An exposed leucine on a helix of the target lay at the heart of the site, flanked by isoleucines and bordered by polar and charged loops. The target was a reverse transcriptase domain protein from Colletotrichum tabaci, possibly a single domain of it, and the binder was a 124-residue nanobody. All structures and changes in binding described here were predicted by computation, and none was observed experimentally.

Target sequence: MESSKVTQKLTSDADWTKWYGNLKLVAMIHEVWNYIDPDQQLVNNRPRLTEPSPKAENFTNELALAKARHADRMEDYKRANKGIIAVLSWVTSTVEAQYINHVSSKESLREMIITLRDELAPDNYARQQLILRRYQAHIGSIKQSKLSN

Starting nanobody: QVQLVESGGGLVQPGGSLRLSCAASGFTGEIVLLAWFRQAPGKEREGVSWLNPEDDTTTYVDSVKDRFTISRHNANNTVYLQMNMLKPEDTAIYYCAALAVRTGAPDIRFKWYWGQGTQVTVSS

A model of the two together, with the target as the first chain:
Amino acid sequence: MESSKVTQKLTSDADWTKWYGNLKLVAMIHEVWNYIDPDQQLVNNRPRLTEPSPKAENFTNELALAKARHADRMEDYKRANKGIIAVLSWVTSTVEAQYINHVSSKESLREMIITLRDELAPDNYARQQLILRRYQAHIGSIKQSKLSN
Amino acid sequence: QVQLVESGGGLVQPGGSLRLSCAASGFTGEIVLLAWFRQAPGKEREGVSWLNPEDDTTTYVDSVKDRFTISRHNANNTVYLQMNMLKPEDTAIYYCAALAVRTGAPDIRFKWYWGQGTQVTVSS
Repeated sequence: MESSKVTQKLTSDADWTKWYGNLKLVAMIHEVWNYIDPDQQLVNNRPRLTEPSPKAENFTNELALAKARHADRMEDYKRANKGIIAVLSWVTSTVEAQYINHVSSKESLREMIITLRDELAPDNYARQQLILRRYQAHIGSIKQSKLSN
Repeated sequence: QVQLVESGGGLVQPGGSLRLSCAASGFTGEIVLLAWFRQAPGKEREGVSWLNPEDDTTTYVDSVKDRFTISRHNANNTVYLQMNMLKPEDTAIYYCAALAVRTGAPDIRFKWYWGQGTQVTVSS
């Protein structure tokens, strides 16, 4: 776990961008960002962390190979679960107490992050797109002025 | 059948001490966080202190730092809140809470569990 003294706490909307960057870094270190990314829009393509089946139809005639493959998948699953729990612990240690109450009805880390984003994230993405569109329009206006001259 | 049962509340004079206990039972999934919340009359419920049972890391809100200590007893799943140097502002209903893994879902899920609360009153 990264030291909490290096990490920005989430106490207001002003903290969101730095806090979110740190969240993503922590989740990437644990290799679980893909499971909790609040901005993943393609639900059908979002990865799911599900327990491997011990009775999934094996694709080999060798029982020992099938057992080894299942054991490997179980270890990956357990590691990812520990990673999700570690990221949740980081979130609960960095988020101001008033916002912990706001996420207490949510059942997944992704849903908790969405709730925090919806309450505290500035409208930066939309604002950035608006600023880009205004910049593009300004450059186009300068172009037209030069042609007139 | 998850149960969180608080005890140890009561009436105490300013400067006094109380120790709250929370007996946790019936969990089938891993407990990720153990916590104390409080709700003063007319105010929203707020977090007070929480503990990560994996490594016993503790966190406190500023208003209770150096006065309150959260701890647990591993064998009994009992969580304690030692409250020293109590002030009238600490008057509230204190709730034990736990965040735990919910098994049986296709994705990892968590649920918050809450006790019924115990009253702490600090007055002369």

Residues were numbered sequentially along each chain, not by an antibody scheme. The central leucine, target L88, was contacted by binder V32 in CDR1 and by L99 and F110 in CDR3. CDR2 and the framework covered target A97, I100 and N101, while CDR3 reached target R48 and E107. Each mutant carried replacements in the binder and was compared with the current lead, initially the starting nanobody.

L99M left predicted binding essentially unchanged. Methionine rested on target L88 as leucine had, suggesting that either nonpolar side chain could serve there. Small gains elsewhere, including a hydrogen bond from binder N52 to target S89, brought no net benefit, and the replacement was not kept.

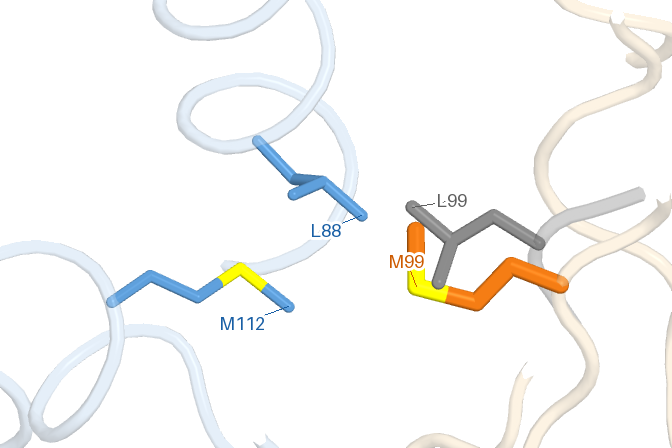
L99M beside target L88 and M112, with the old side chain in gray, the new one in orange and target residues in blue, as in all close-ups. Only one of the repeated predictions is pictured each time, with dashes for its possible hydrogen bonds; some don't hold up in repeat predictions, and the text doesn't count them.

I108Y/F110Y greatly reduced predicted binding. Binder I108 had lain against target N81 and I84, and F110 against I84, I85, L88, E107 and S108. The mutant could not be placed reliably on the target. Burying hydroxyl groups on this largely nonpolar patch may have been costly, although the two replacements were not separated.

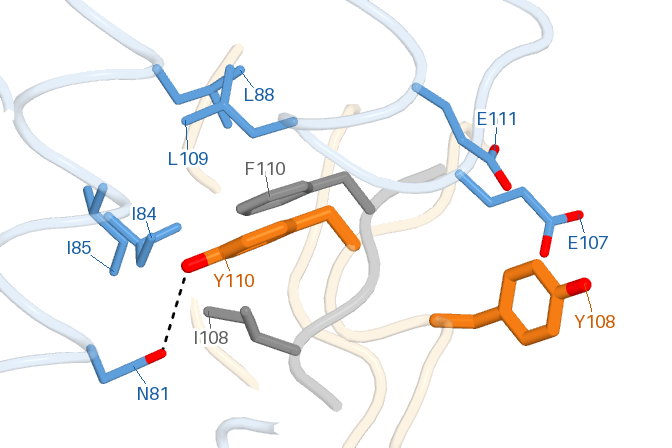
I108Y/F110Y with target N81, I84, I85, L88 and E107.

With N52D/R109W, predicted binding was weaker. Binder N52 in CDR2 had only grazed target S89, while R109 had leaned on target E107, close to the like charge of target R48. No dependable binding mode emerged, so any relief of that repulsion was apparently outweighed by the bulky tryptophan, the new aspartate or both.

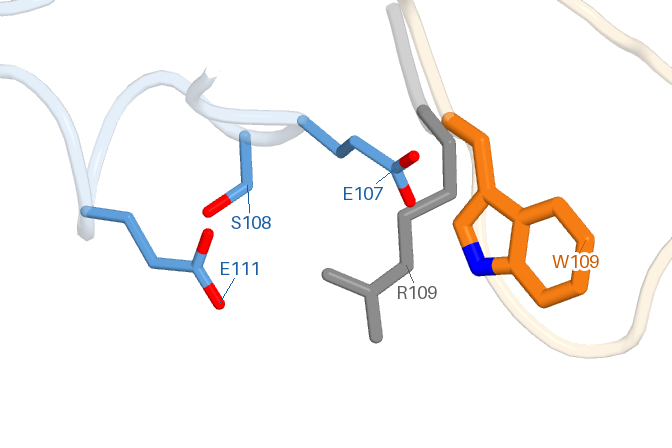
R109W near target E107, S108 and E111.

Predicted binding fell sharply for L99D/I108E. Side chains that had covered target L88, N81 and I84 both became acidic, and the position of the nanobody became uncertain. Carboxylates are costly to strip of water, and this helix face probably offered little in return.

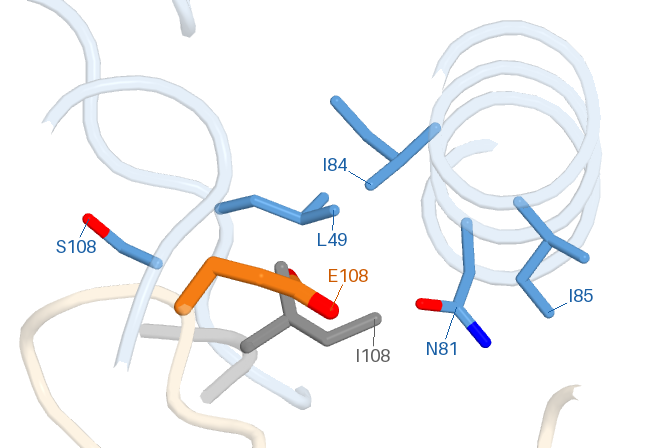
I108E among target L49, N81, I84 and I85.

D107Q/I108V reduced predicted binding. Glutamine lacked the charge that had paired binder D107 with target R48, and valine was shorter than the isoleucine that had reached target N81 and I84. Either loss could have contributed, but the modelled complex was too uncertain to show new contacts.

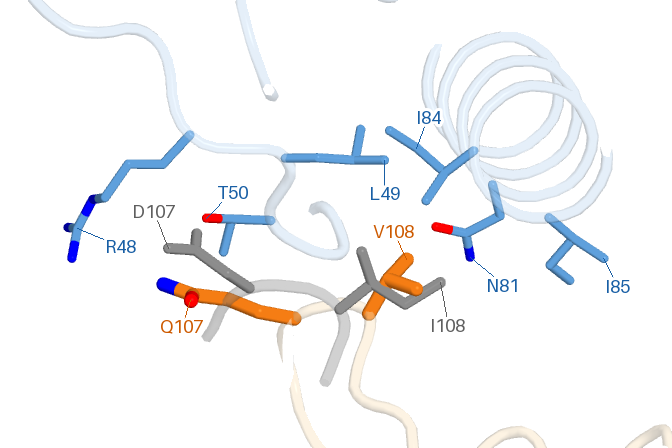
D107Q/I108V with target R48, L49, N81, I84 and I85.

L99K/I108F improved predicted binding and became the current lead. Binder K99 left target L88 and hydrogen-bonded to the backbone of target K106. F108 kept the contacts with target N81 and I84, added L49 and I85, and formed a backbone hydrogen bond with L49. The nanobody also shifted: its framework residues F37 and R45 lost their hold on target I100 and N101, while binder G47 and W50 engaged N101. The larger ring plausibly filled the space beside the helix better, but the gain belonged to the pair.

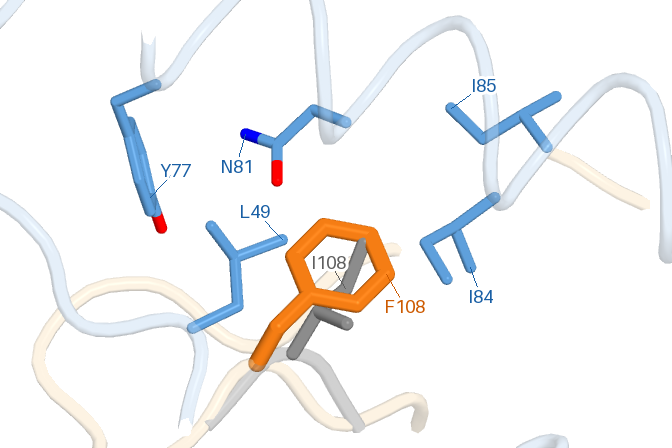
I108F among target L49, Y77, N81, I84 and I85.

Predicted binding was weaker with L33E/R102H. In CDR1, binder L33 had sat against target T92, which glutamate scarcely reached. In CDR3, histidine made no lasting contact where arginine had formed a salt bridge with target E107, and the hydrogen bond from binder K99 also disappeared. Poorer nonpolar packing at T92 was one possible cause.

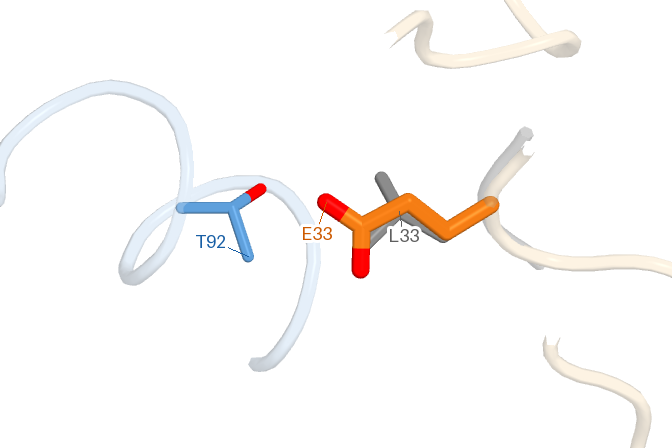
L33E next to target T92.

D107N/F110D caused a large drop in predicted binding. In the current lead, binder D107 only brushed target R46 and R48 and their neighbours, whereas F110 covered target I84 and L88 and made a backbone hydrogen bond with target E107. The mutant had no well-defined placement. Exchanging that ring for a carboxylate, beside nonpolar residues and a glutamate, seemed the likelier cause.

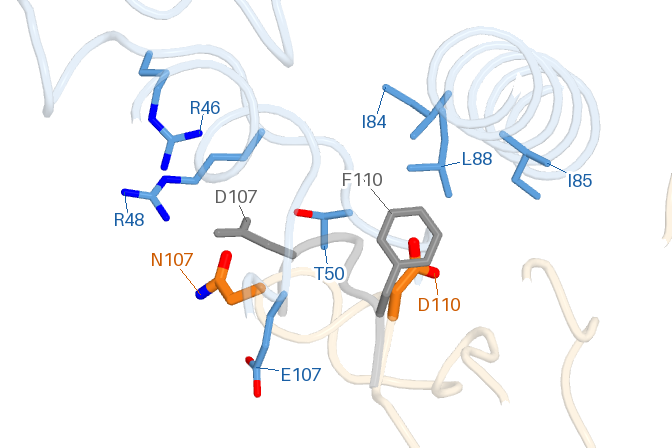
D107N/F110D laid onto the earlier design's pose, with target R46, R48, I84, L88 and E107.

R102L strengthened predicted binding and was carried forward. The salt bridge from binder R102 to target E107 was lost, and leucine made no persistent contact of its own. These contacts did not explain the improvement, but the salt bridge was evidently dispensable.

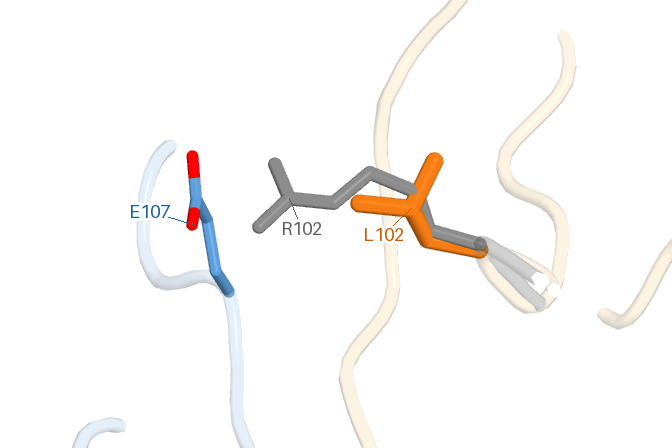
R102L and target E107.

For D107R, predicted binding was reduced. In the updated lead, binder D107 formed salt bridges with target R46 and R48 and a hydrogen bond to the backbone of target L49. Arginine gave these up and lay against R48. With the loop in this arrangement, the reversal probably turned attraction into repulsion.

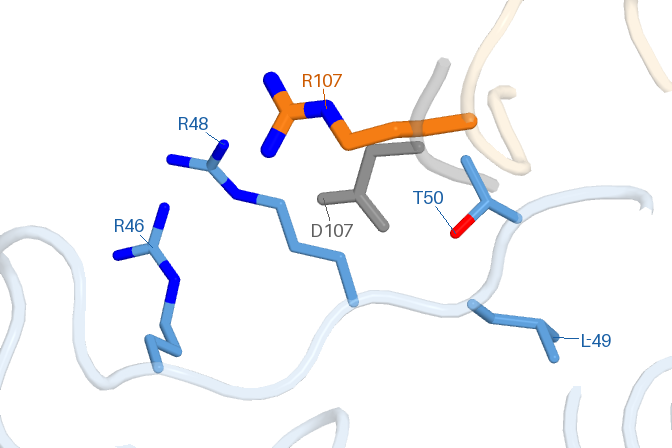
D107R near target R46, R48, L49 and T50.

L33R/F108P made predicted binding far weaker. Binder L33 had contacted target T92, and F108 had lain among target L49, N81, I84 and I85. No credible complex was obtained. Proline removed both the ring and the backbone NH and may have distorted CDR3, while arginine introduced a charge at a previously nonpolar contact.

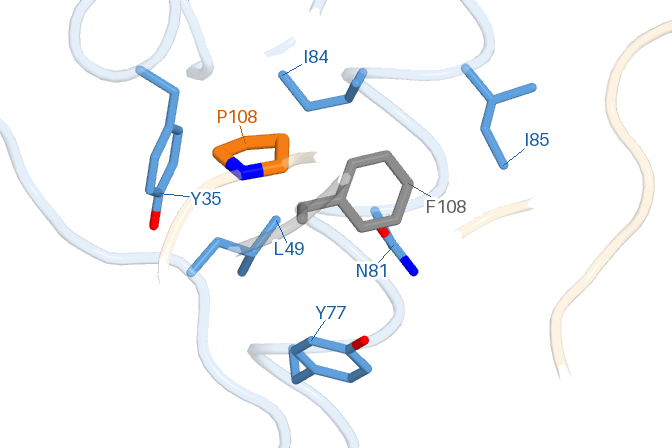
F108P with target Y35, L49, N81, I84 and I85.

Predicted binding was also much reduced by D107Y/F110L. Binder Y107 rested on target R48 without the former salt bridges. L110 retained the backbone hydrogen bond with target E107 but no longer reached target L88. New contacts elsewhere, such as binder T57 with target S93, did not compensate. The backbone bond at position 110 thus appeared insufficient to offset the lost packing and charge pairing.

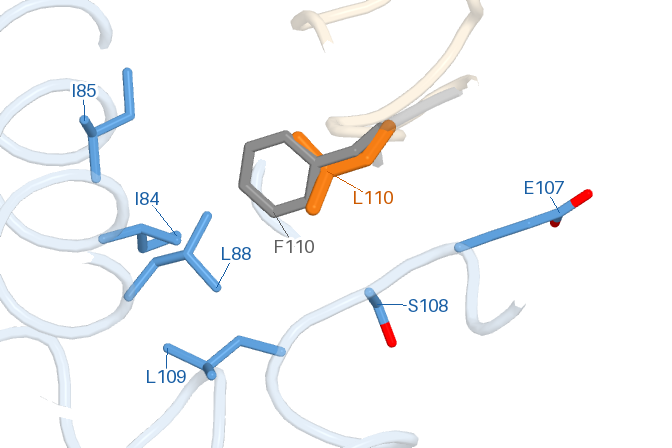
F110L beside target I84, I85, L88 and E107.

V101L/D107R gave stronger predicted binding and became the current lead. Binder V101 had hardly reached target I85, whereas the longer leucine settled on both N81 and I85. Binder R107 now lay along target V43 and N45, away from R48, and hydrogen-bonded to N45. The backbones of binder L102 and P106 bonded to target R46, and F108 exchanged target L49 and I85 for Y35. The hydrogen bond from binder K99 was lost. Because D107R alone had been unfavourable, L101 probably supported a rearrangement of CDR3 that gave the arginine a compatible site. V101L was not tested alone.

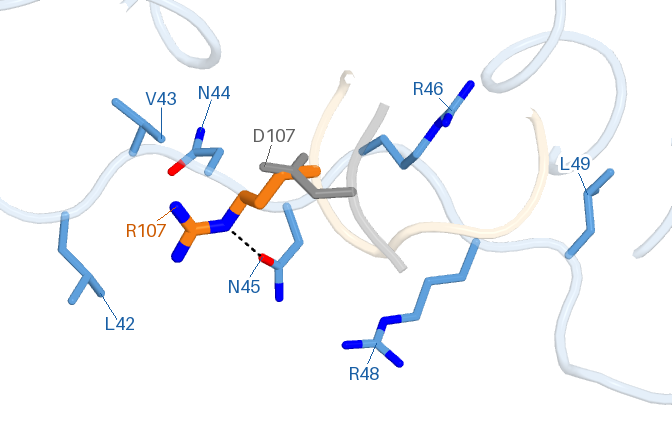
D107R with target V43, N44, N45, R46 and R48.

F108L greatly weakened predicted binding. The binder's phenylalanine had occupied a pocket lined by target Y35, R46, A80, N81 and I84, and with leucine the nanobody had no settled position. This single replacement suggested that nonpolar character was not enough, and that the pocket needed the size and flat shape of the ring.

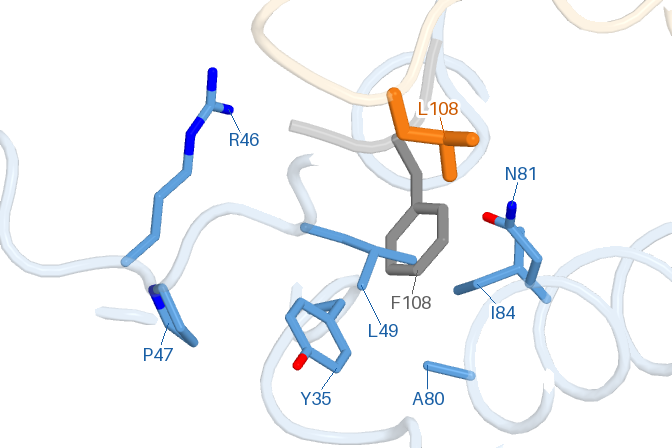
F108L among target Y35, R46, A80, N81 and I84.

With L101Q/F108Y, predicted binding was far weaker. The replacements added an amide where binder L101 had covered target N81 and I85, and a hydroxyl to the ring in the adjacent pocket. The resulting model was unreliable. Both mutants containing Y108 fared badly, consistent with a poor fit for the hydroxyl, but each carried a second replacement.

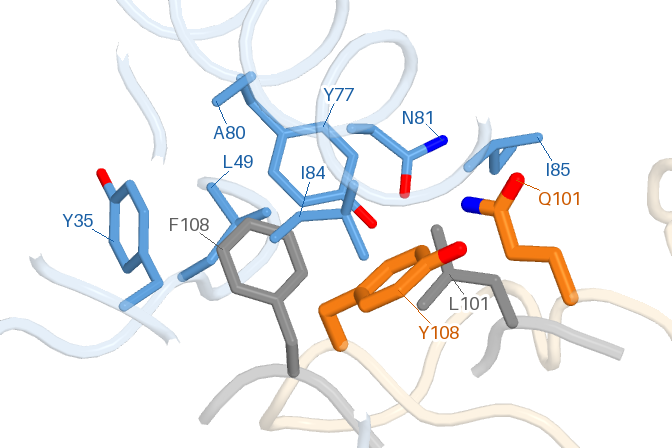
L101Q/F108Y with target Y35, A80, N81, I84 and I85.

E54D/T57I made no appreciable difference to predicted binding and was not retained. In CDR2, the slight contact of binder E54 with target A86 and S89 gave way to an equally slight one with I85. Binder I57 just reached target S93, where threonine had made no stable contact. Both positions appeared peripheral.

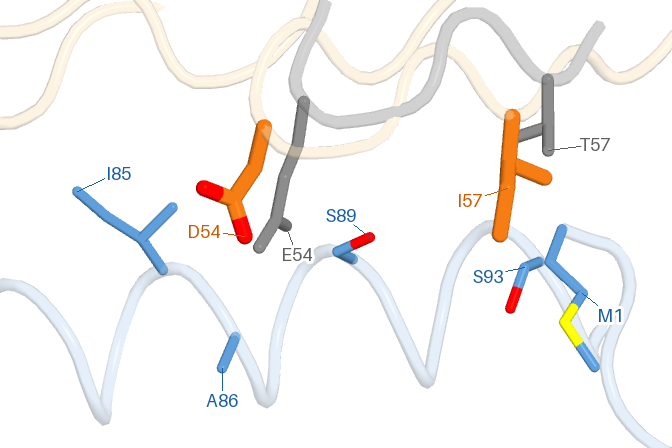
E54D/T57I near target I85, A86, S89 and S93.

L101G reduced predicted binding severely. Glycine removed the binder side chain that had covered target N81 and I85, and no consistent binding mode remained. The lost packing, perhaps together with greater flexibility in CDR3, offered a plausible explanation.

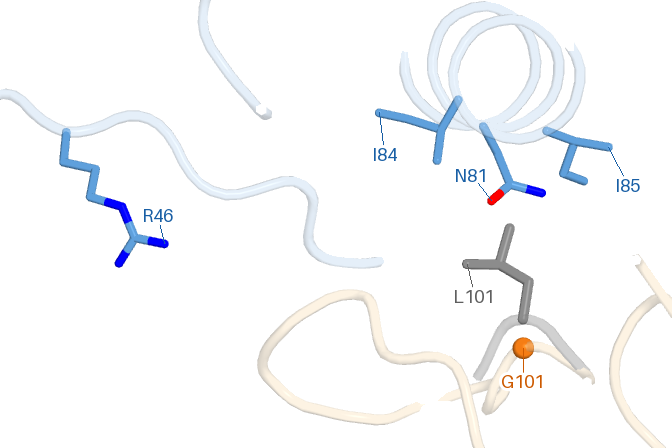
L101G with target R46, N81, I84 and I85.

The best design overall carried L99K/V101L/R102L/D107R/I108F. Its predicted binding was much stronger than that of the starting nanobody, and its interface was modelled with confidence.

Final nanobody: QVQLVESGGGLVQPGGSLRLSCAASGFTGEIVLLAWFRQAPGKEREGVSWLNPEDDTTTYVDSVKDRFTISRHNANNTVYLQMNMLKPEDTAIYYCAAKALLTGAPRFRFKWYWGQGTQVTVSS

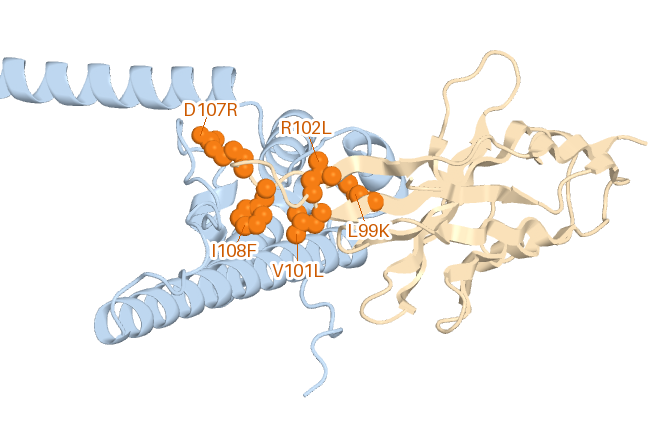
The whole final complex, with the target in pale blue, the binder in pale orange and the side chains that differ from the start as orange spheres.

The predictions favoured a nonpolar CDR3 surface laid across target N81, I84, I85 and L88. Single replacements supported phenylalanine at binder position 108, in the pocket by target Y35, and leucine at 101, over target N81 and I85. Paired replacements pointed, less directly, to keeping binder F110 on target I84 and L88 and binder L33 on target T92. Around this core, the final model placed binder W50 and T59 on target A97 and I100, with backbone hydrogen bonds from CDR3 to target R46 and E107.

Charge preferences depended on context. Binder position 107 suited aspartate when it faced target R46 and R48, and accommodated arginine when, alongside L101, it lay on target V43 and N45. Position 102 needed no salt bridge, and 54 and 57 tolerated the replacements tried. The predictions argued against shrinking binder residues 101, 108 or 110, adding polar or charged groups to them, or placing a positive charge against target R48.